Fitting a helical minibinder to a barstar domain protein

A surface that mixes charges, exposed aromatic rings and backbone polar groups poses a chemical problem: a binder must cover the nonpolar parts while compensating the polar ones for the water they lose. The target here, a barstar (barnase inhibitor) domain-containing protein from Acetobacteraceae, presented such a surface.

Target sequence: MPLTLVVHDLDMPGTATSPDALRAFHDAIWELAPTHWHVSSCSVLLNTSVSPTYLRDVLVRALGRAGGTPGLMLVTRVSDNAAWCGLPAEGEQWLRATVE

Starting binder sequence: SKSEFEKEIDELLEEIRELAEEYFSPDDLEEFIDALIEIKNGNDEKEFELFELFIELGNKHGMNMKAKRELYKLVRRYLDVVDMLYAA

A model of the two together, with the target as the first chain:
């Protein structure tokens, strides 16, 4: 199953995301990809087969239903040839299990 | 009723504490619980810090996806009941 990266600005200072929109985004992530790993508060790796275009559209619509919109959102497939440092053990295990 | 929502919020807070203390250090736990209490008291902007802490502390303390999902469900219910309290 392909690995997909979402980068966004929903909780950055100066971004007018409401608490309701933040909840809607996280609810949508859990629904779309029960297996995922938040690399940071602004980035998440998803184990999902849906296209990046579809994923972006669903996430933007979930935000819109809660009155929000992202200032930016990048959704891209990532290759299985990954390298890392500084990940907690759970994140490393998740990546190894997901990219193989 | 208002008092029933407050009771459920207190019960959820205890459930969240019991689950999170299995993973979080005492200082991290207090920071997480303090954010939940501020939200209960009407500071809904604290939700941004709460979700940042959820992600940061889950990663820092090596929570697996099952544990993260359980904690997320409790936190989401907590937020829903707090919303009900302020709507009553």
């Amino acid at each position: 199953m392909p690995l997909t990266l979402v980068v966004h600005d929903l909780d950055m200072p100066g971004t007018a995301t409401s608490p309701d929109a933040l909840r809607a985004f996280h609810d949508a992530i859990w629904e779309l990809a029960p297996t995922h790993w938040h690399v940071s508060s602004c980035s998440v790796l998803l184990n999902t087969s849906v296209s990046p275009t579809y994923l972006r559209d669903v996430l933007v619509r979930a935000l819109g239903r809660a009155g929000g919109t992202p200032g930016l959102m990048l959704v891209t497939r990532v290759s299985d040839n990954a390298a890392w440092c500084g990940l907690p053990a759970e994140g490393e295990q998740w990546l190894r299990a997901t990219v193989e | 009723s208002k008092s029933e929502f407050e009771k459920e919020i207190d019960e959820l807070l205890e459930e969240i504490r019991e689950l999170a203390e299995e993973y979080f250090s005492p200082d991290d736990l207090e920071e997480f619980i303090d954010a939940l209490i501020e939200i209960k008291n009407g500071n809904d902007e604290k939700e941004f810090e709460l979700f940042e802490l959820f992600i940061e502390l889950g990663n820092k303390h090596g929570m697996n996806m099952k544990a993260k999902r359980e904690l997320y469900k409790l936190v989401r219910r907590y937020l829903d009941v707090v919303d009900m309290l302020y709507a009553a």

The 88-residue binder met the target with its third and fourth helices. Each round made one or more replacements in the best design so far, called the reference. All structures and binding effects described here were computed, and none is an experimental finding.

Round 1 made R76K in helix 4, where the binder's arginine formed a salt bridge with target Asp27 but also lay against the positively charged target Arg23. The variant was predicted to bind better and became the reference. Lys76 kept the salt bridge and packed against Asp27, so the smaller side chain probably preserved the attraction while easing repulsion from Arg23.

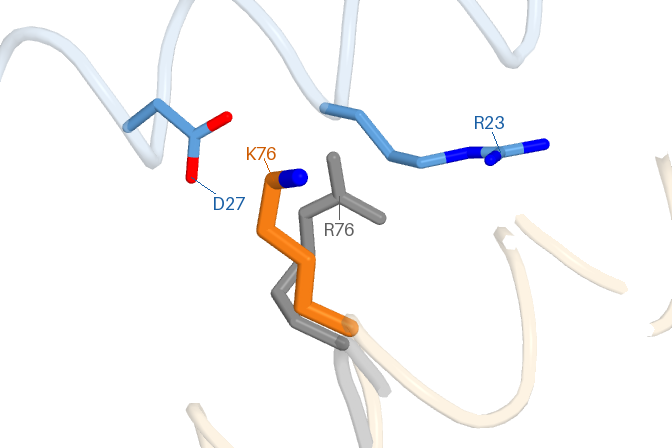
R76K is shown with the old side chain gray, the new one orange, and target Arg23 and Asp27 blue. The close-ups each come from a single predicted structure, whose polar contacts are dashed; some don't hold up in repeat predictions, and the text doesn't count them.

Round 2 tried L79F at a helix 4 leucine resting on target Arg23. For predicted binding, the replacement was neutral, and leucine stayed. Phenylalanine rested on the same arginine, while binder Asp80 lost its salt bridge to it. The ring apparently offered no net advantage.

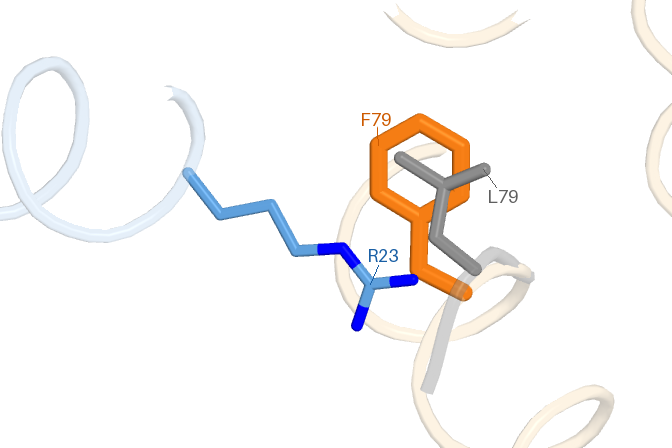
L79F is shown beside target Arg23.

Round 3 combined E47D+F51L+Y72I. In helix 3, Glu47 touched target Pro19 and paired with Arg23, while Phe51 covered target Leu22, Arg23 and His26. In helix 4, Tyr72 lay against target His26 and Trp30 and hydrogen-bonded to the side chain and backbone of Asp27. The prediction was that this binder might well bind far less avidly, and it was dropped. It could not be placed reliably on the target. Losing two aromatic rings was a plausible cause, although the individual effects were not separated.

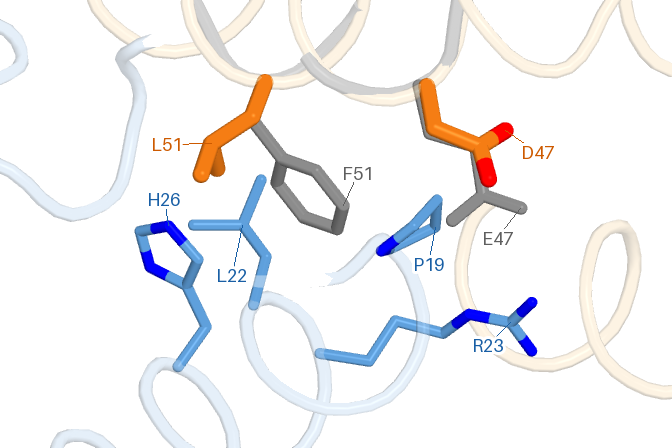
F51L and E47D are overlaid on the earlier pose near target Pro19, Leu22, Arg23 and His26.

Round 4 introduced K68W+Y72W+D83F along helix 4. Lys68 touched target Trp30, Tyr72 spanned target His26, Asp27 and Trp30, and Asp83 paired with target Arg23 near the like-charged Asp20. Computed binding was far weaker, and the reference stood. No dependable arrangement emerged; crowding and the loss of polar partners may both have contributed.

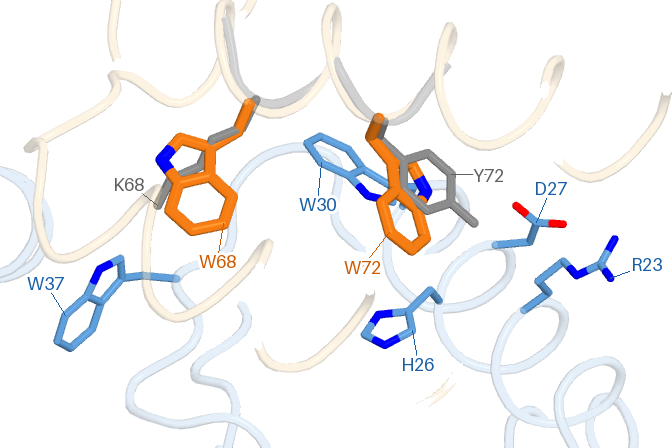
Y72W and K68W are overlaid on the earlier pose near target His26, Asp27, Trp30 and Trp37.

Round 5 made D83Y alone, replacing the aspartate that lay near target Asp20 and paired with Arg23. This yielded a binder predicted to grip far less firmly than the reference, and it was discarded. Tyrosine only grazed Arg23, and the salt bridge from binder Asp80 also disappeared. Attraction to the arginine seemed to matter more than relief from the nearby acid.

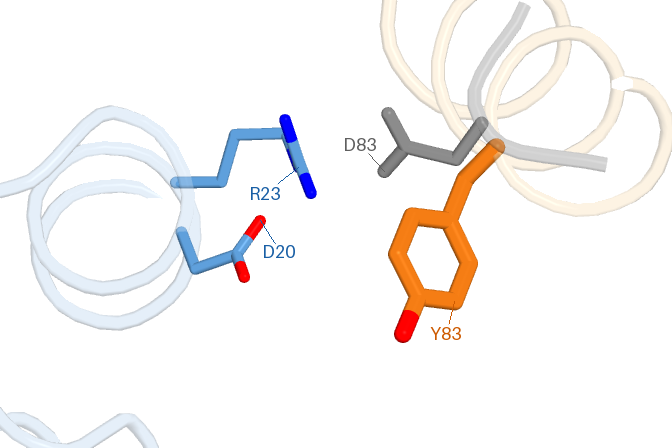
D83Y is shown with target Asp20 and Arg23.

Round 6 tested F48N in helix 3, where the ring lay against target Asp11, Thr17, Ser18, Pro19 and Leu22. The variant was predicted to bind worse, so phenylalanine remained. Asparagine touched Leu22 and hydrogen-bonded to the Thr17 backbone, while binder Glu52 came near the like-charged target Asp11. The new bond probably could not repay the loss of broad packing.

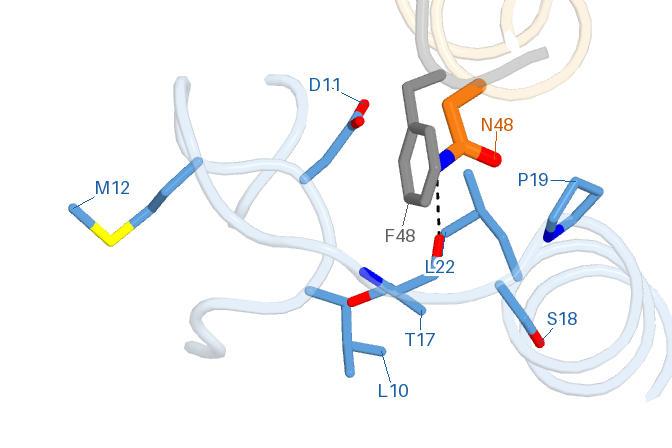
F48N is shown among target Asp11, Thr17, Ser18, Pro19 and Leu22.

Round 7 combined D44Y+N59Y+K76Y. In helix 3, Asp44 brushed target Pro19, and Asn59 hydrogen-bonded to target Trp37 and the His38 backbone; Lys76 paired with target Asp27. For modelled binding, the set was severely detrimental and was not kept. The binder's placement became uncertain, perhaps because bulky rings could not reproduce those polar interactions.

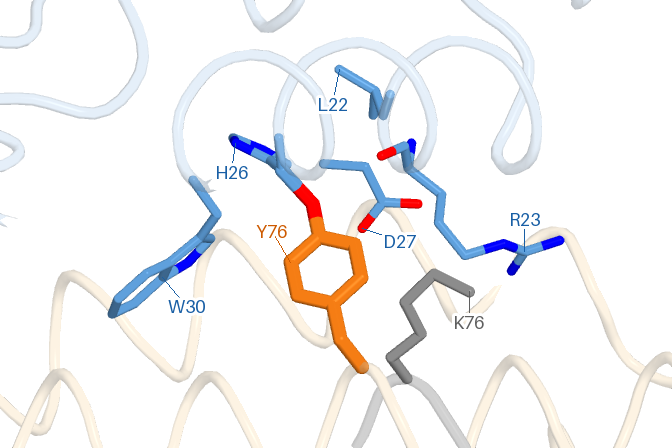
K76Y is shown near target Arg23, His26, Asp27 and Trp30.

Round 8 made F54Y at a helix 3 position with no consistent target contact. The prediction suggested that the binder might well bind more avidly, and it became the reference. Tyr54 just reached target Trp30. Its hydroxyl may have suited a partly exposed edge, but so faint a contact did not explain the gain.

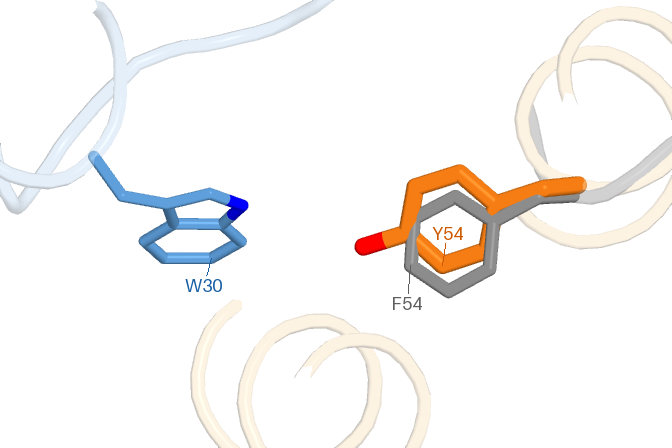
F54Y is shown beside target Trp30.

Round 9 tried K68M, replacing a lysine that now skimmed target Trp30 and Trp37. Predicted binding was weaker, and lysine was retained. Methionine scarcely reached Trp30, while binder Met65 shifted from that ring to target Thr35 and Trp94. This rearrangement, or the missing charge, may have been responsible.

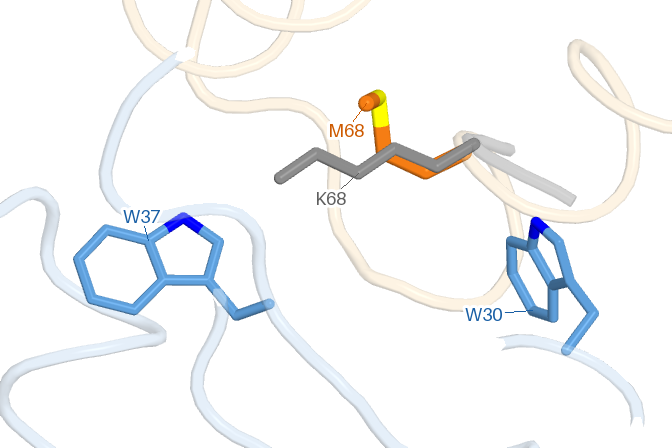
K68M is shown with target Trp30 and Trp37.

Round 10 introduced E47S+R69W+Y72L. Glu47 contacted target Pro19 and Arg23, Arg69 in helix 4 leaned on target Trp30, and Tyr72 engaged target His26, Asp27 and Trp30. The resulting binder was expected to grip much less firmly and was set aside. Its contacts could not be assigned with confidence. Leucine could not supply the tyrosine's hydrogen bonds, one possible cause among several.

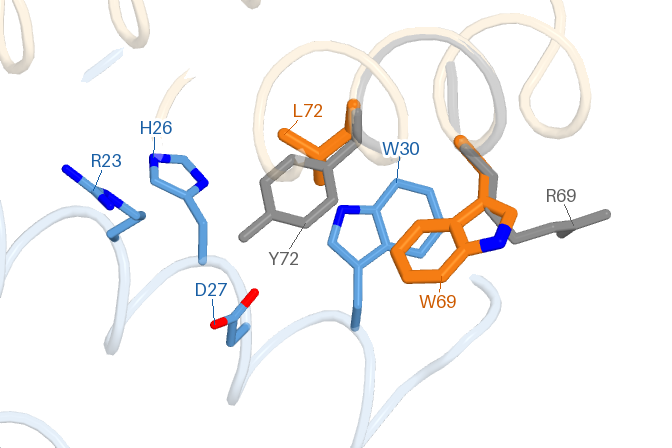
R69W and Y72L are overlaid on the earlier pose near target His26, Asp27 and Trp30.

Round 11 made Y54W+Y72N+D83M, altering Tyr54 at the edge of target Trp30, Tyr72 with its bonds to target Asp27, and Asp83 opposite target Arg23. The variant was predicted to bind far worse and was dropped. No trustworthy complex was obtained. Removing the acid had been costly in round 5, and losing the Tyr72 ring may have compounded that cost.

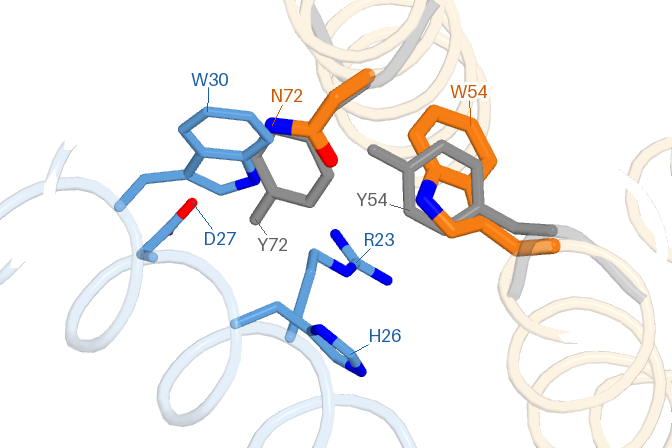
Y72N and Y54W are overlaid on the earlier pose near target His26, Asp27 and Trp30.

Round 12 tested M65N in helix 4, where methionine lay against target Trp30 and His36. As far as computed binding went, it was neutral, and the reference was unchanged. Asparagine still touched Trp30 and hydrogen-bonded to the target's Pro34 backbone, while binder Lys68 gained a salt bridge with target Glu90. The polar gains may have balanced the lost packing.

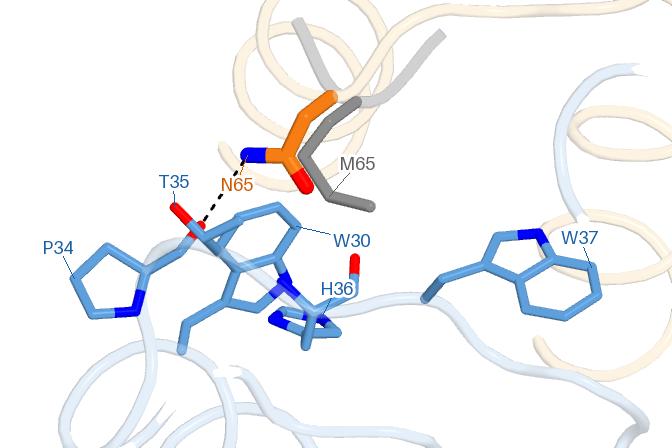
M65N is shown near target Trp30, Pro34 and His36.

Round 13 combined F51V+Y54F+I55Y in helix 3. Phe51 covered target Leu22 and His26, Tyr54 brushed target Trp30, and Ile55 met target His38 and Ser41. By prediction, the binder might well bind far less avidly, and it was rejected. Its position on the target was unresolved. Besides undoing round 8, the set may have left a gap at position 51 and crowded position 55.

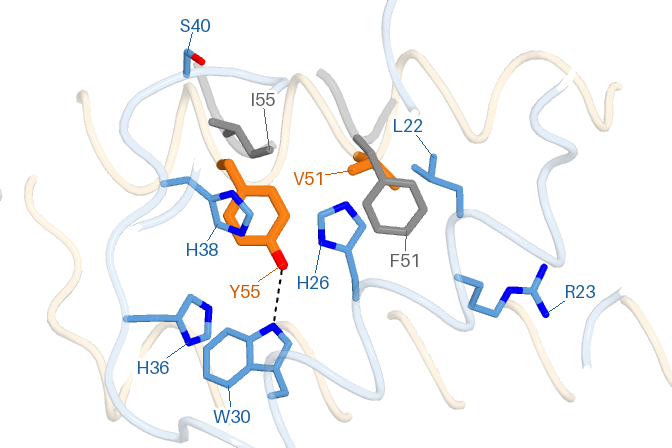
I55Y and F51V are shown near target Leu22, His26, His38 and Ser40.

Round 14 introduced N59W+M65L+K76D. Asn59 touched target Trp37 and Pro88 and bonded to the His38 backbone, Met65 met target Trp30 and His36, and Lys76 touched target Arg23 and paired with Asp27. Modelled binding was much weaker, and the reference stood. There was no reliable geometry to inspect, but an acid facing Asp27 would be expected to repel it, and tryptophan may have fitted poorly at position 59.

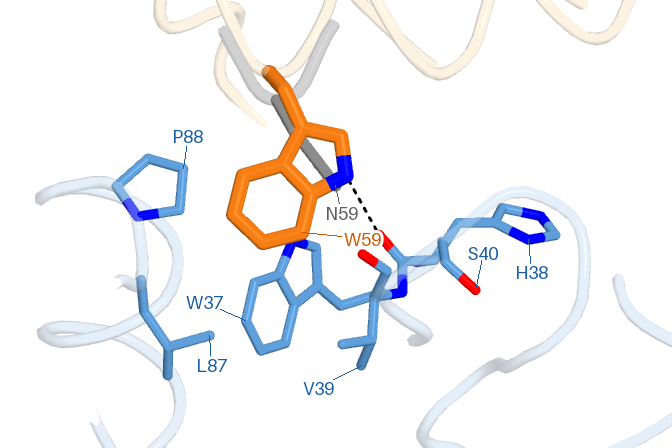
N59W is shown near target Trp37, His38 and Pro88.

Round 15 made E47V+M65N+R69G. Glu47 touched target Pro19 and paired with Arg23, Met65 lay on target Trp30 and His36, and Arg69 also leaned on that tryptophan. This yielded a binder predicted to grip more firmly, and all three replacements entered the reference. Val47 packed against target Pro19 and Arg23, Asn65 hydrogen-bonded to the backbone of target Pro34 and His36, and Gly69 hardly met Trp30. Binder Lys76 no longer pressed on Arg23. Nonpolar packing and backbone bonding may together have outweighed the lost salt bridge. Since M65N alone had been neutral, the gain apparently required at least one of its companions.

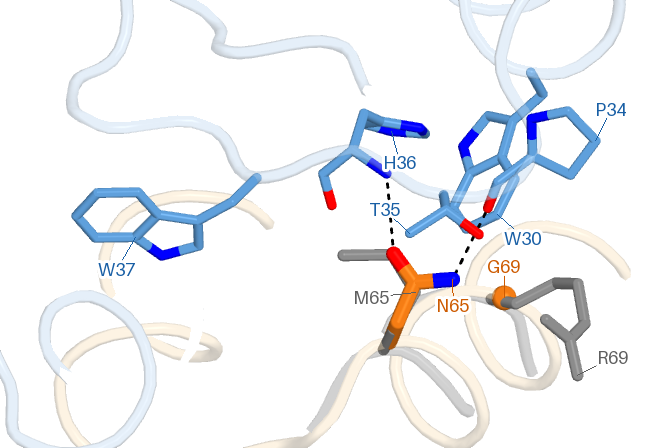
M65N and R69G are shown near target Trp30, Pro34 and His36.

Round 16 tried K66E, reversing the charge of a helix 4 residue without lasting target contact. The variant was predicted to bind about the same and was not adopted. Glutamate likewise found no steady partner, which probably explained the indifference.

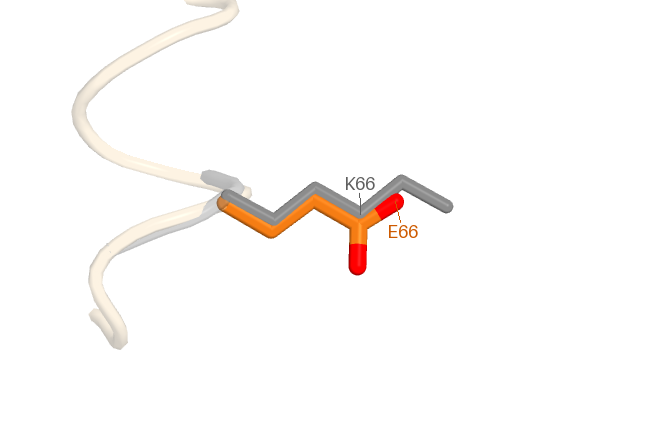
K66E is shown with no target residue close enough to draw.

Round 17 made D83N at the aspartate paired with target Arg23. For predicted binding, the replacement was detrimental, and aspartate stayed. Asparagine only brushed target Asp20 and Arg23, and binder Val47 lost its contact with the arginine. Because the amide was close to the acid in size, the result pointed to charge as the useful property.

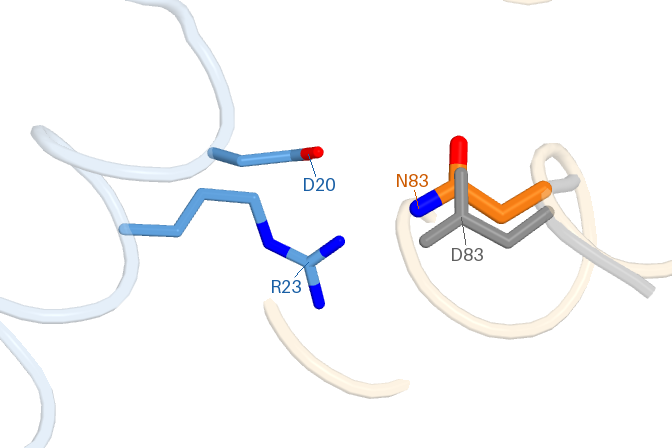
D83N is shown with target Asp20 and Arg23.

Round 18 repeated L79F on the newer reference, where leucine still rested on target Arg23. The prediction was that the binder might well bind much as before, and leucine was kept. Phenylalanine again met the same arginine, suggesting that either nonpolar side chain sufficed.

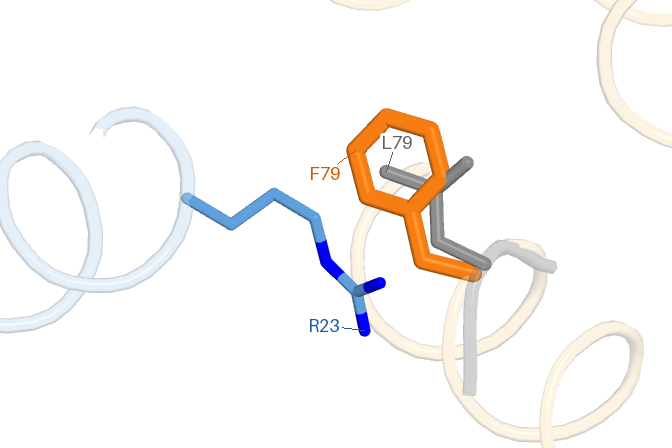
L79F is shown against target Arg23.

The best design was therefore that of round 15, carrying E47V+F54Y+M65N+R69G+R76K. It was predicted to bind far better than the starting design, with a confidently modelled interface.

Final binder sequence: SKSEFEKEIDELLEEIRELAEEYFSPDDLEEFIDALIEIKNGNDEKVFELFELYIELGNKHGMNNKAKGELYKLVKRYLDVVDMLYAA

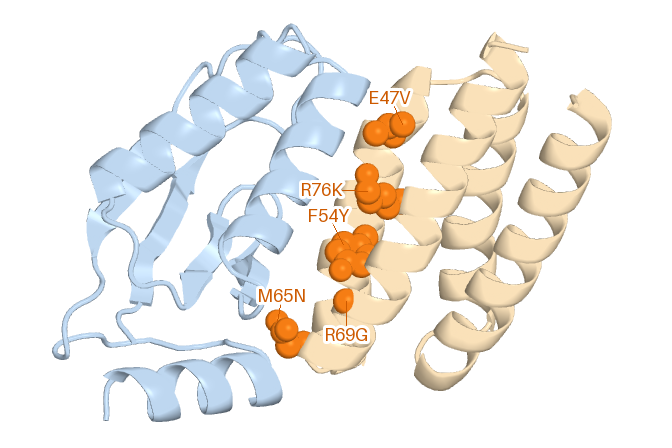
The final complex is shown with the target pale blue, the binder pale orange, and side chains that differ from the start as orange spheres.

Along binder helix 3, the predictions favored broad nonpolar packing, particularly the Phe48 ring against target Asp11, Thr17 to Pro19, and Leu22. They also preferred tyrosine to phenylalanine at the peripheral position 54. Along helix 4, they favored matched charges: lysine at 76 for target Asp27, and aspartate at 83 for target Arg23, which binder Asp80 also engaged. Position 79 accepted leucine or phenylalanine, while position 68 did better with lysine than methionine. Val47, Asn65 and Gly69 were favored as a set.

The modelled interface also rested on binder Phe51 over target Leu22 and His26, binder Ile55 and Asn59 along the target strand around His38, and binder Tyr72, which combined ring packing with hydrogen bonds to target Asp27. These positions were changed only in combinations, so their individual importance remained an inference, though every set that removed Tyr72 fared far worse. Overall, the predictions favored keeping these rings and hydrogen-bonding groups, and avoiding a small polar residue at 48, an uncharged one at 83, or several bulky aromatics at once in place of polar contacts.